# Nanobody replacements at the PurS interface

The target is phosphoribosylformylglycinamidine synthase subunit PurS, from the Terrabacteria group.

Target sequence: MRFVARVLVRPKAEVRDPQGEAVFAALRSLGHDVSEVRTGKEIVVTFDARDDAAAREAAGRMGDQLLANPVIESYAVEVEREAATEVAEERALRPEA

Starting nanobody (both chains are numbered sequentially, without an antibody scheme): QVQLQESGGGLVAAGGSLRLSCAASGNTSSIRRTGWYRQAPGKERELVASISNRGGTNYADSVKGRFTISRDNAKNTVYLAMASLKPEDTAVYYCAAAELVWVDGGPYYGIEYVYWGQGTQVTVSS

Structure prediction before any mutation:
């Protein structure tokens, strides 16, 4: 089965985020009343797995092994089955309540 | 904090239908997945269905084709439409919601449902 992992990676709370600090200052100079800016990245991985549980485990291993630096970053993972190509009719296969 | 309130439970004859509602209030923007669990007397609590903010659904094998989970974002409400009900569907049904789990230097440990409703009884008579 085909899955999509969306891996959010951010600096840990105790780690400085120089890009976020620069963006914070710039937003304030533009007149926005902001309290904090933290930056990060989203890494989108398309991959095959046997089932949903295997997919979540694999995405977590990707995060642990490569996608986040465990010293300075934390990550969060959302895994979903990739939508079928022509998915408009999927609801018609389920009975109405 | 997030509060969940279930409604729509009751007594129904076998083959009948019910629709459960789970209304969320509070900091609902933090919710990433909402699910229905059930617990029959003497059994472990089990996942029935879940739905993500992106619309991805997951169903227990025992309810596939009979139950449909859906969401109304404007109302912050998730529904479980239950059809072709069987006596073995008799249980207390719980709404549960999960936030993103942030991993700080450890292995990923999966989805964690941290908010729970009080439960609503569904009784299916034969």
């Amino acid at each position: 089965m085909r899955f999509v992992a969306r891996v959010l990676v951010r600096p840990k709370a105790e780690v400085r985020d120089p890009q976020g600090e620069a963006v914070f200052a710039a937003l304030r100079s533009l007149g926005h009343d902001v309290s904090e800016v933290r930056t990060g990245k989203e890494i989108v991985v398309t991959f095959d797995a046997r089932d949903d549980a295997a997919a979540r485990e694999a995405a977590g291993r990707m995060g642990d092994q490569l996608l986040a630096n465990p010293v300075i970053e934390s990550y969060a993972v959302e895994v979903e089955r990739e939508a079928a190509t022509e998915v408009a009719e999927e609801r018609a296969l389920r009975p109405e309540a | 904090q997030v509060q969940l309130q279930e409604s729509g439970g009751g007594l129904v004859a076998a083959g009948g239908s019910l629709r459960l509602s789970c209304a969320a209030s509070g900091n609902t923007s933090s919710i990433r997945r909402t699910g229905w669990y059930r617990q029959a007397p003497g059994k472990e609590r089990e996942l029935v269905a879940s739905i993500s903010n992106r619309g991805g659904t997951n169903y227990a094998d025992s309810v596939k084709g009979r139950f449909t989970i859906s969401r109304d974002n404007a109302k912050n409400t998730v529904y479980l439409a239950m059809a072709s009900l069987k006596p073995e569907d008799t249980a207390v049904y719980y709404c549960a919601a999960a936030e993103l789990v942030w991993v700080d230097g450890g292995p990923y440990y999966g989805i964690e449902y941290v908010y729970w409703g009080q439960g609503t009884q569904v009784t299916v008579s034969s």

All structures and binding outcomes here are computer predictions, not measurements.

## Round 1

Problem: The template, meaning the best design so far, is the starting nanobody. Its CDR3 residue Pro107 only grazes the target's Asp64. What is the predicted binding outcome of P107R?

Solution: A large reduction. The variant has no reliable modelled position on the target, and so faint a contact does not explain why. The template stays.

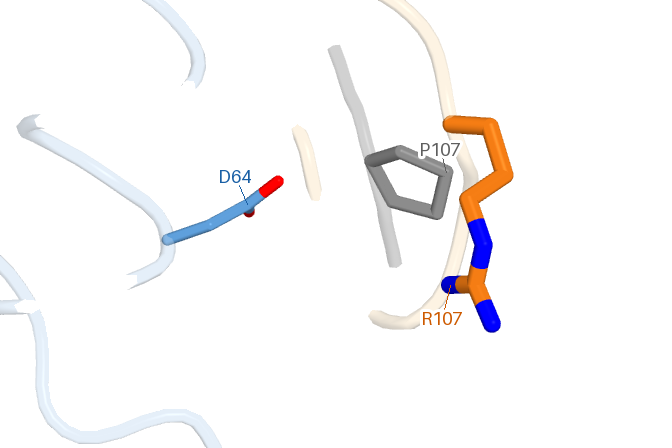
P107R beside the target's Asp64, with the old side chain gray, the new one orange and target residues blue. These views use one predicted model apiece and draw its polar contacts as dashes; only those that persist from model to model count as bonds in the text.

## Round 2

Problem: Consider S52L with Y108I. Ser52 in CDR2 hydrogen-bonds to the target's Glu80, and Tyr108 in CDR3 rests against its Arg56, Gly60 and Val77. Does the pair raise, lower or preserve predicted binding?

Solution: It lowers it, leaving the binder's placement uncertain. Leucine has no hydroxyl to offer Glu80, and isoleucine lacks tyrosine's broad ring, so either could be responsible. Neither is kept.

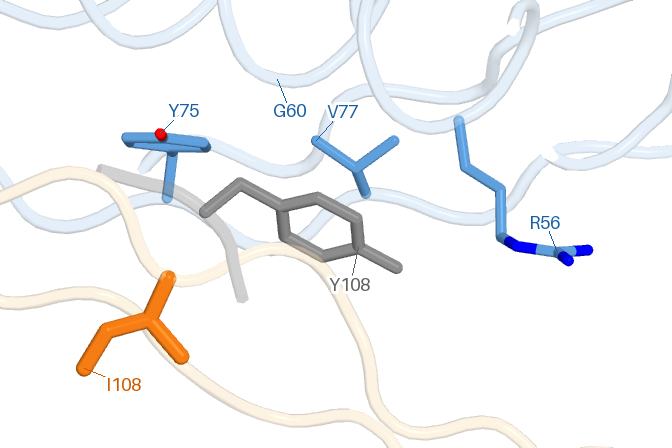
Y108I with the target's Arg56, Gly60, Tyr75 and Val77.

## Round 3

Problem: Arg33 in CDR1 makes marginal contact with the target's Glu80. Tell me whether R33Y should leave the binder binding better or worse than the template.

Solution: Far worse, by prediction, with no dependable binding arrangement. The old contact is too slight to account for this, and the template is unchanged.

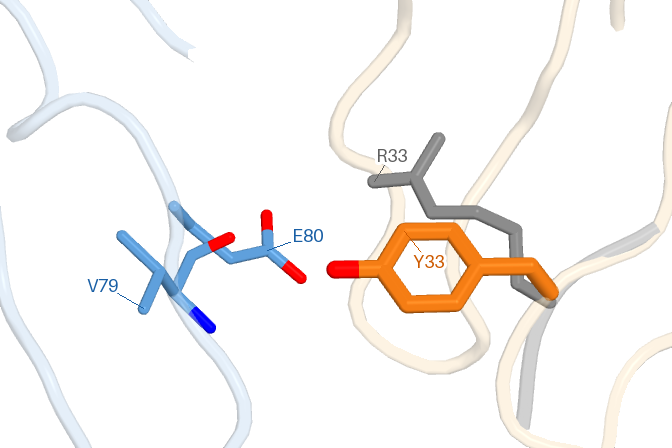
R33Y, overlaid on the template's pose, with the target's Val79 and Glu80.

## Round 4

Problem: In CDR3, Pro107 brushes the target's Asp64 and Ile111 lies against its Arg56. Could P107R with I111E weaken the interaction?

Solution: Unlikely; the pair is predicted to strengthen it. Glu111 forms a salt bridge with Arg56, although it also sits against the target's like-charged Glu78. Arg107 has no consistent partner. The binder shifts, gaining a salt bridge from its Arg54 to Glu78 and a hydrogen bond from its Asn58 to the target's Asp52.

Because P107R alone fares badly, Glu111 makes the difference in this pairing, probably by giving Arg56 an opposite charge. Both replacements enter the template.

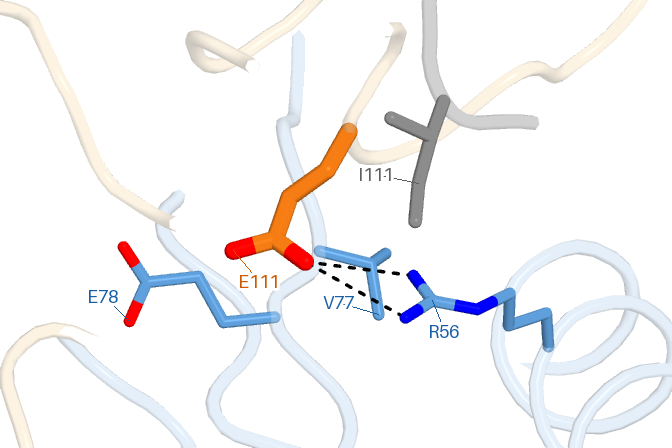
I111E with the target's Arg56, Val77 and Glu78.

## Round 5

Problem: The binder's Arg33 now lies near the target's Arg56, another positive charge. Val103 in CDR3 packs against the target's Tyr75, and their backbones share a hydrogen bond. Comment on whether R33Y with V103I favours or disfavours binding.

Solution: The pair favours predicted binding, and both replacements are kept. Tyr33 settles against the target's Glu78. Ile103 preserves valine's contacts, and the backbone of the binder's Gly106 gains a hydrogen bond to Tyr75.

Tyrosine may relieve a repulsion not seen in the starting pose, which could explain the contrast with round 3. However, V103I arrives with it, so neither earns sole credit.

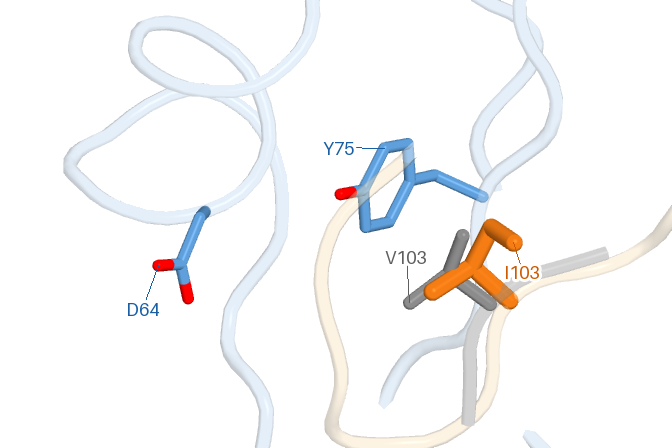
V103I with the target's Asp64 and Tyr75.

## Round 6

Problem: In CDR3, Leu100 covers the target's Ala76 and Glu78, while Ile103 holds its Tyr75 through packing and a backbone hydrogen bond. Would you keep or drop a variant with L100P and I103V?

Solution: Drop it; predicted binding suffers. Pro100 hardly reaches Ala76 and no longer meets Glu78. Val103 retains the Tyr75 contacts, but the hydrogen bond from the binder's Gly106 disappears. Poorer coverage of the target's strand and an altered loop shape are both plausible causes.

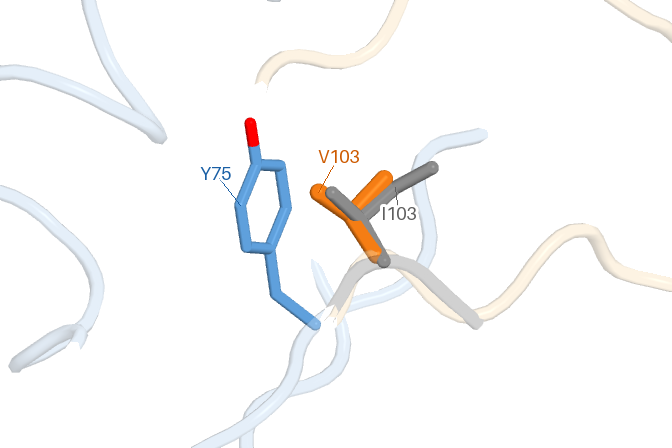
I103V beside the target's Tyr75.

## Round 7

Problem: Asn58 in CDR2 touches and hydrogen-bonds to the target's Asp52. Trp102 in CDR3 spreads over its Leu8, Arg10, Ser74, Tyr75 and Ala76. What is the expected binding outcome of N58K with W102V?

Solution: A large reduction, with no convincing docked arrangement. Valine is probably too small to cover the strand surface beneath tryptophan's rings, though lysine may contribute too. The template stands.

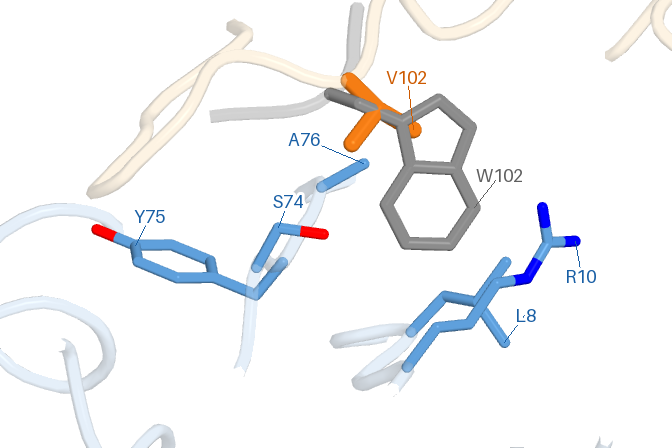
W102V with the target's Leu8, Arg10, Ser74, Tyr75 and Ala76.

## Round 8

Problem: Consider L100I with G106R, both in CDR3. Leu100 contacts the target's Ala76 and Glu78, and the Gly106 backbone hydrogen-bonds to its Tyr75. Is predicted binding raised, lowered or preserved?

Solution: It is lowered sharply, and the complex cannot be modelled reliably. Isoleucine branches closer to the backbone than leucine, while arginine adds bulk where the loop may need glycine's flexibility. Either might disturb CDR3, and both are discarded.

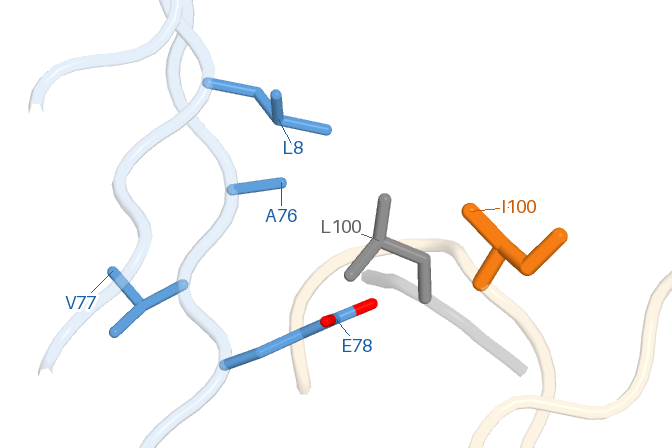
L100I, overlaid on the template's pose, with the target's Leu8, Ala76, Val77 and Glu78.

## Round 9

Problem: Asp104 in CDR3 lies against Lys12, in a target loop, and forms a salt bridge with it. Tell me whether D104Q should bind better or worse than the template.

Solution: Much worse, according to the prediction, which finds no trustworthy placement. Glutamine is longer and uncharged, so it probably cannot reproduce aspartate's fit against Lys12. Asp104 stays.

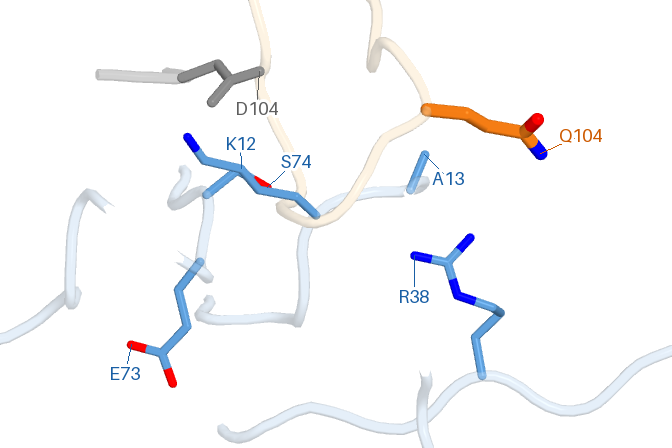
D104Q, overlaid on the template's pose, with the target's Lys12, Ala13, Arg38, Glu73 and Ser74.

## Round 10

Problem: D104E puts glutamate in place of the binder's aspartate that pairs with the target's Lys12. Could it weaken the interaction?

Solution: Yes, it is predicted to weaken it greatly, leaving the binding mode unresolved. Glutamate keeps the charge but adds a methylene group, suggesting that this site needs aspartate's short reach. Asp104 is retained again.

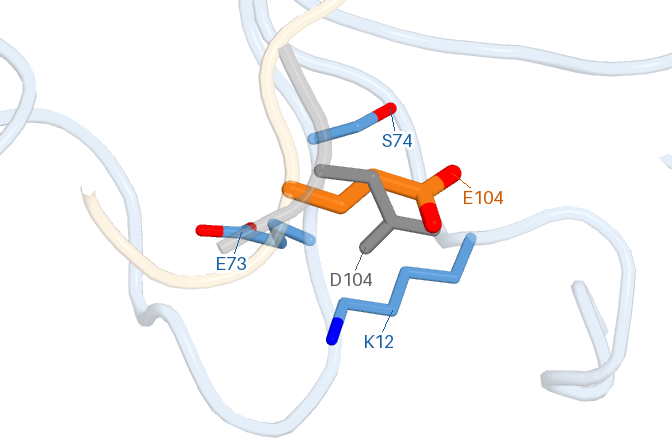
D104E with the target's Lys12, Glu73 and Ser74.

## Round 11

Problem: The binder's Leu100 packs against the target's Ala76 and Glu78. In the current template, Arg107 lies along the target's helix at Gly60, Arg61 and Asp64, forming a salt bridge with Asp64. Comment on whether L100P with R107S favours or disfavours binding.

Solution: The pair strongly disfavours predicted binding and yields no credible pose. Serine has neither the length nor the charge to stand in for arginine on the helix. Still, L100P also appears in the weaker variant of round 6, so the blame cannot be divided. Neither is adopted.

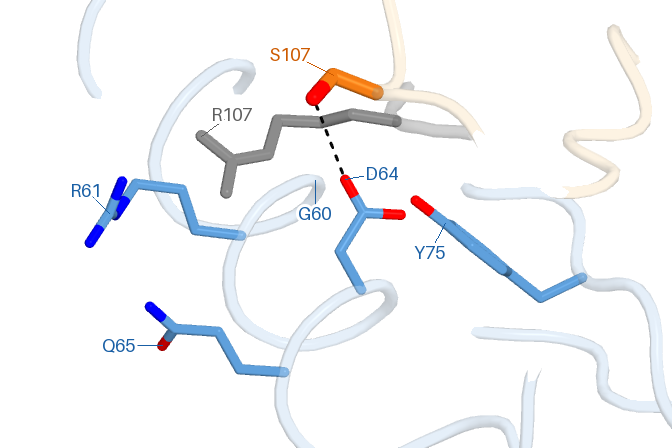
R107S with the target's Gly60, Arg61, Asp64, Gln65 and Tyr75.

## Round 12

Problem: The binder's Asp104 pairs with the target's Lys12. Tyr108 spans helix and strand, touching the target's Arg56, Gly60, Tyr75, Val77 and Val79, and its backbone hydrogen-bonds to Tyr75. Would you keep or drop D104S with Y108P?

Solution: Drop it; predicted binding falls steeply and the binder's position becomes unclear. Serine cannot form the salt bridge, and proline removes both the aromatic ring and the backbone NH. Either loss might be enough.

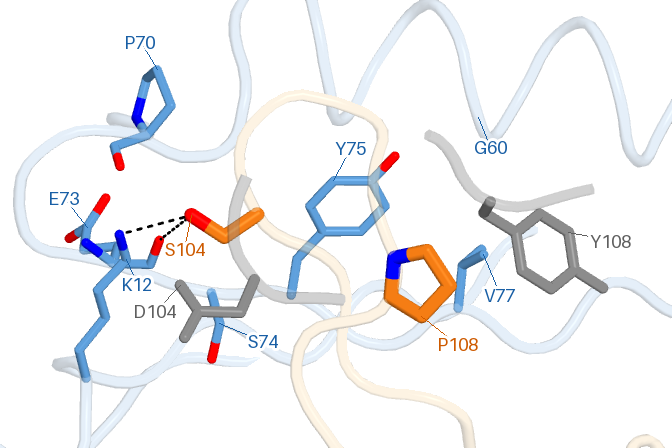
D104S and Y108P with the target's Lys12, Gly60, Pro70, Glu73, Ser74, Tyr75 and Val77.

## Round 13

Problem: The binder's Ser52 touches and hydrogen-bonds to the target's Glu80, while Asp104 forms its salt bridge with the target's Lys12. What is the predicted binding outcome of S52T with D104R?

Solution: A large reduction, without a well-defined complex. Arginine would bring a long, positive side chain up to Lys12, making it the likelier culprit. Threonine keeps a hydroxyl, but its own effect is unknown. The template carries on.

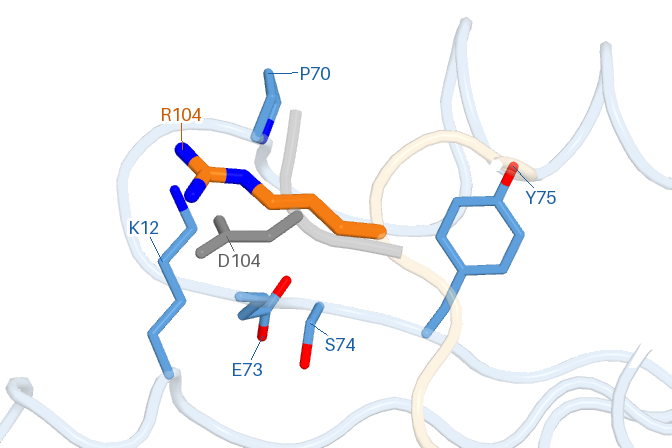
D104R with the target's Lys12, Pro70, Glu73, Ser74 and Tyr75.

## Round 14

Problem: Consider N58R in CDR2, where Asn58 rests against the target's Asp52 and hydrogen-bonds to it. Does this raise, lower or preserve predicted binding?

Solution: It raises it, and Arg58 joins the template. Arginine still packs against Asp52, but loses the hydrogen bond and approaches the target's positive Arg56. Elsewhere, the binder's Lys64 is no longer close to the target's like-charged Arg81.

That relief may help, as may a general attraction to Asp52. No salt bridge appears, however, and the contacts only partly explain the gain.

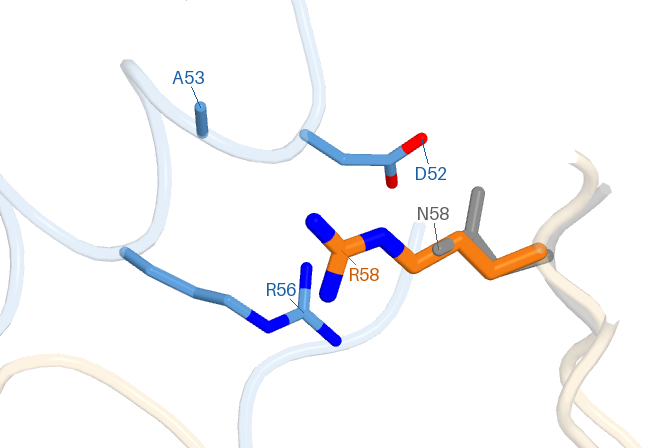
N58R with the target's Asp52, Ala53 and Arg56.

## Round 15

Problem: The binder's Tyr33 now hydrogen-bonds to the backbone of the target's Val79. Trp102 covers the target's Leu8, Arg10 and Ser74 through Ala76. Tell me whether Y33K with W102G should bind better or worse than the template.

Solution: Far worse, in a prediction that settles on no firm placement. Glycine would leave tryptophan's patch bare, and lysine restores a positive charge that may repel the target's Arg56. Their effects cannot be separated, and both are set aside.

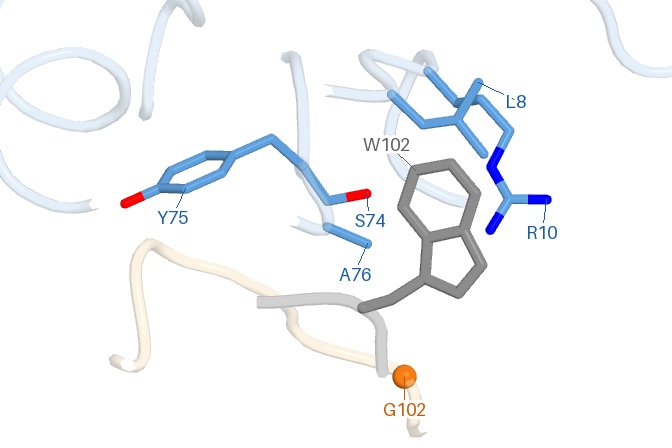
W102G with the target's Leu8, Arg10, Ser74, Tyr75 and Ala76.

## Round 16

Problem: The binder's Ile103 packs against the target's Tyr75, with a hydrogen bond between their backbones. Could I103M weaken the interaction?

Solution: Yes, the predicted weakening is large, and no reliable pose emerges. Isoleucine and valine both branch at the beta carbon, which favours an extended backbone. Flexible, unbranched methionine may support the pairing with Tyr75 less well. Ile103 stays.

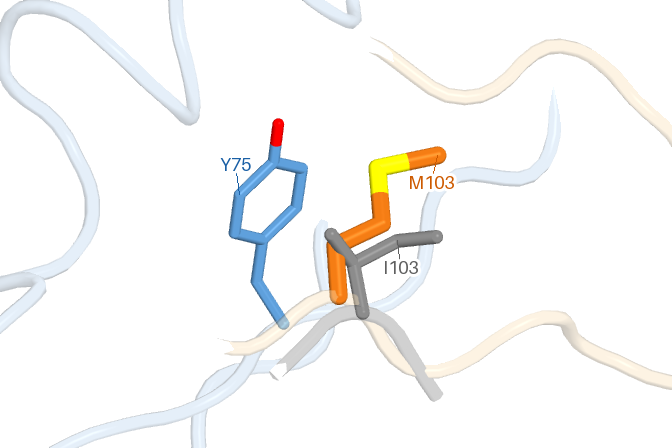
I103M beside the target's Tyr75.

## Round 17

Problem: The binder's Trp102 lies across the target's Leu8, Arg10 and Ser74 through Ala76, and Asp104 pairs with the target's Lys12. Comment on whether W102M with D104W favours or disfavours binding.

Solution: The pair heavily disfavours predicted binding, leaving the docking uncertain. Methionine is hydrophobic but lacks a flat face, while tryptophan at 104 replaces a short acid with neutral bulk. Both probably fit poorly, and neither is kept.

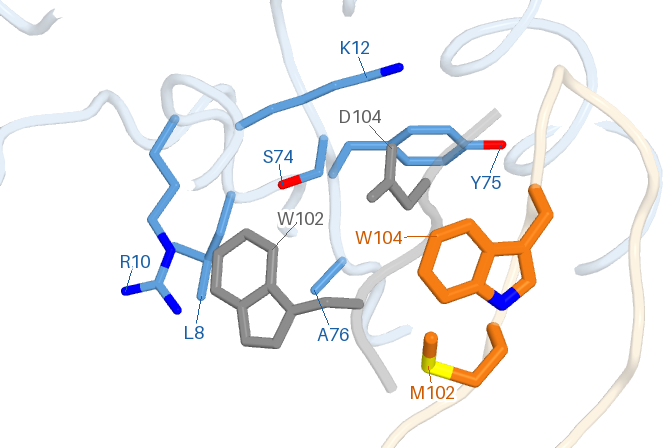
W102M and D104W, overlaid on the template's pose, with the target's Leu8, Arg10, Lys12, Ser74, Tyr75 and Ala76.

## What the target wants

The best design comes from round 14 and carries R33Y, N58R, V103I, P107R and I111E. It is predicted to bind far better than the starting nanobody, with moderate confidence in its modelled interface.

Final sequence: QVQLQESGGGLVAAGGSLRLSCAASGNTSSIRYTGWYRQAPGKERELVASISNRGGTRYADSVKGRFTISRDNAKNTVYLAMASLKPEDTAVYYCAAAELVWIDGGRYYGEEYVYWGQGTQVTVSS

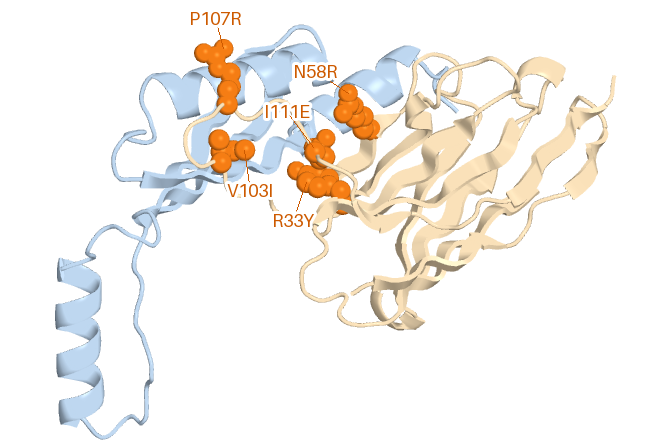
The whole final complex, with the target pale blue, the binder pale orange and side chains that differ from the start shown as orange spheres.

The predictions favour a CDR3 that fits closely along the target's strand from Ser74 to Val79. The clearest preferences are aspartate at binder position 104, facing the target's Lys12, and a beta-branched residue at 103, paired with its Tyr75. Leu100, Trp102 and Tyr108 supply broad packing and appear worth preserving, as does the flexible Gly106, although these are only ever replaced alongside another residue.

Against the target's helix, the predictions favour glutamate at 111 for Arg56 and arginine at 58 beside Asp52. Arg107 pairs with the target's Asp64 in the final model, but both it and Tyr33, which bonds to the Val79 backbone, depend on context: each fares badly alone in the starting nanobody. The target's acidic strand residues also find partners, with the binder's Arg32 and Arg54 meeting Glu78, and its Ser52 and Gly56 backbone meeting Glu80.

The changes to avoid, on these predictions, are shrinking the aromatic residues, putting proline at 100 or 108, placing methionine at 103, and altering Asp104, even to glutamate.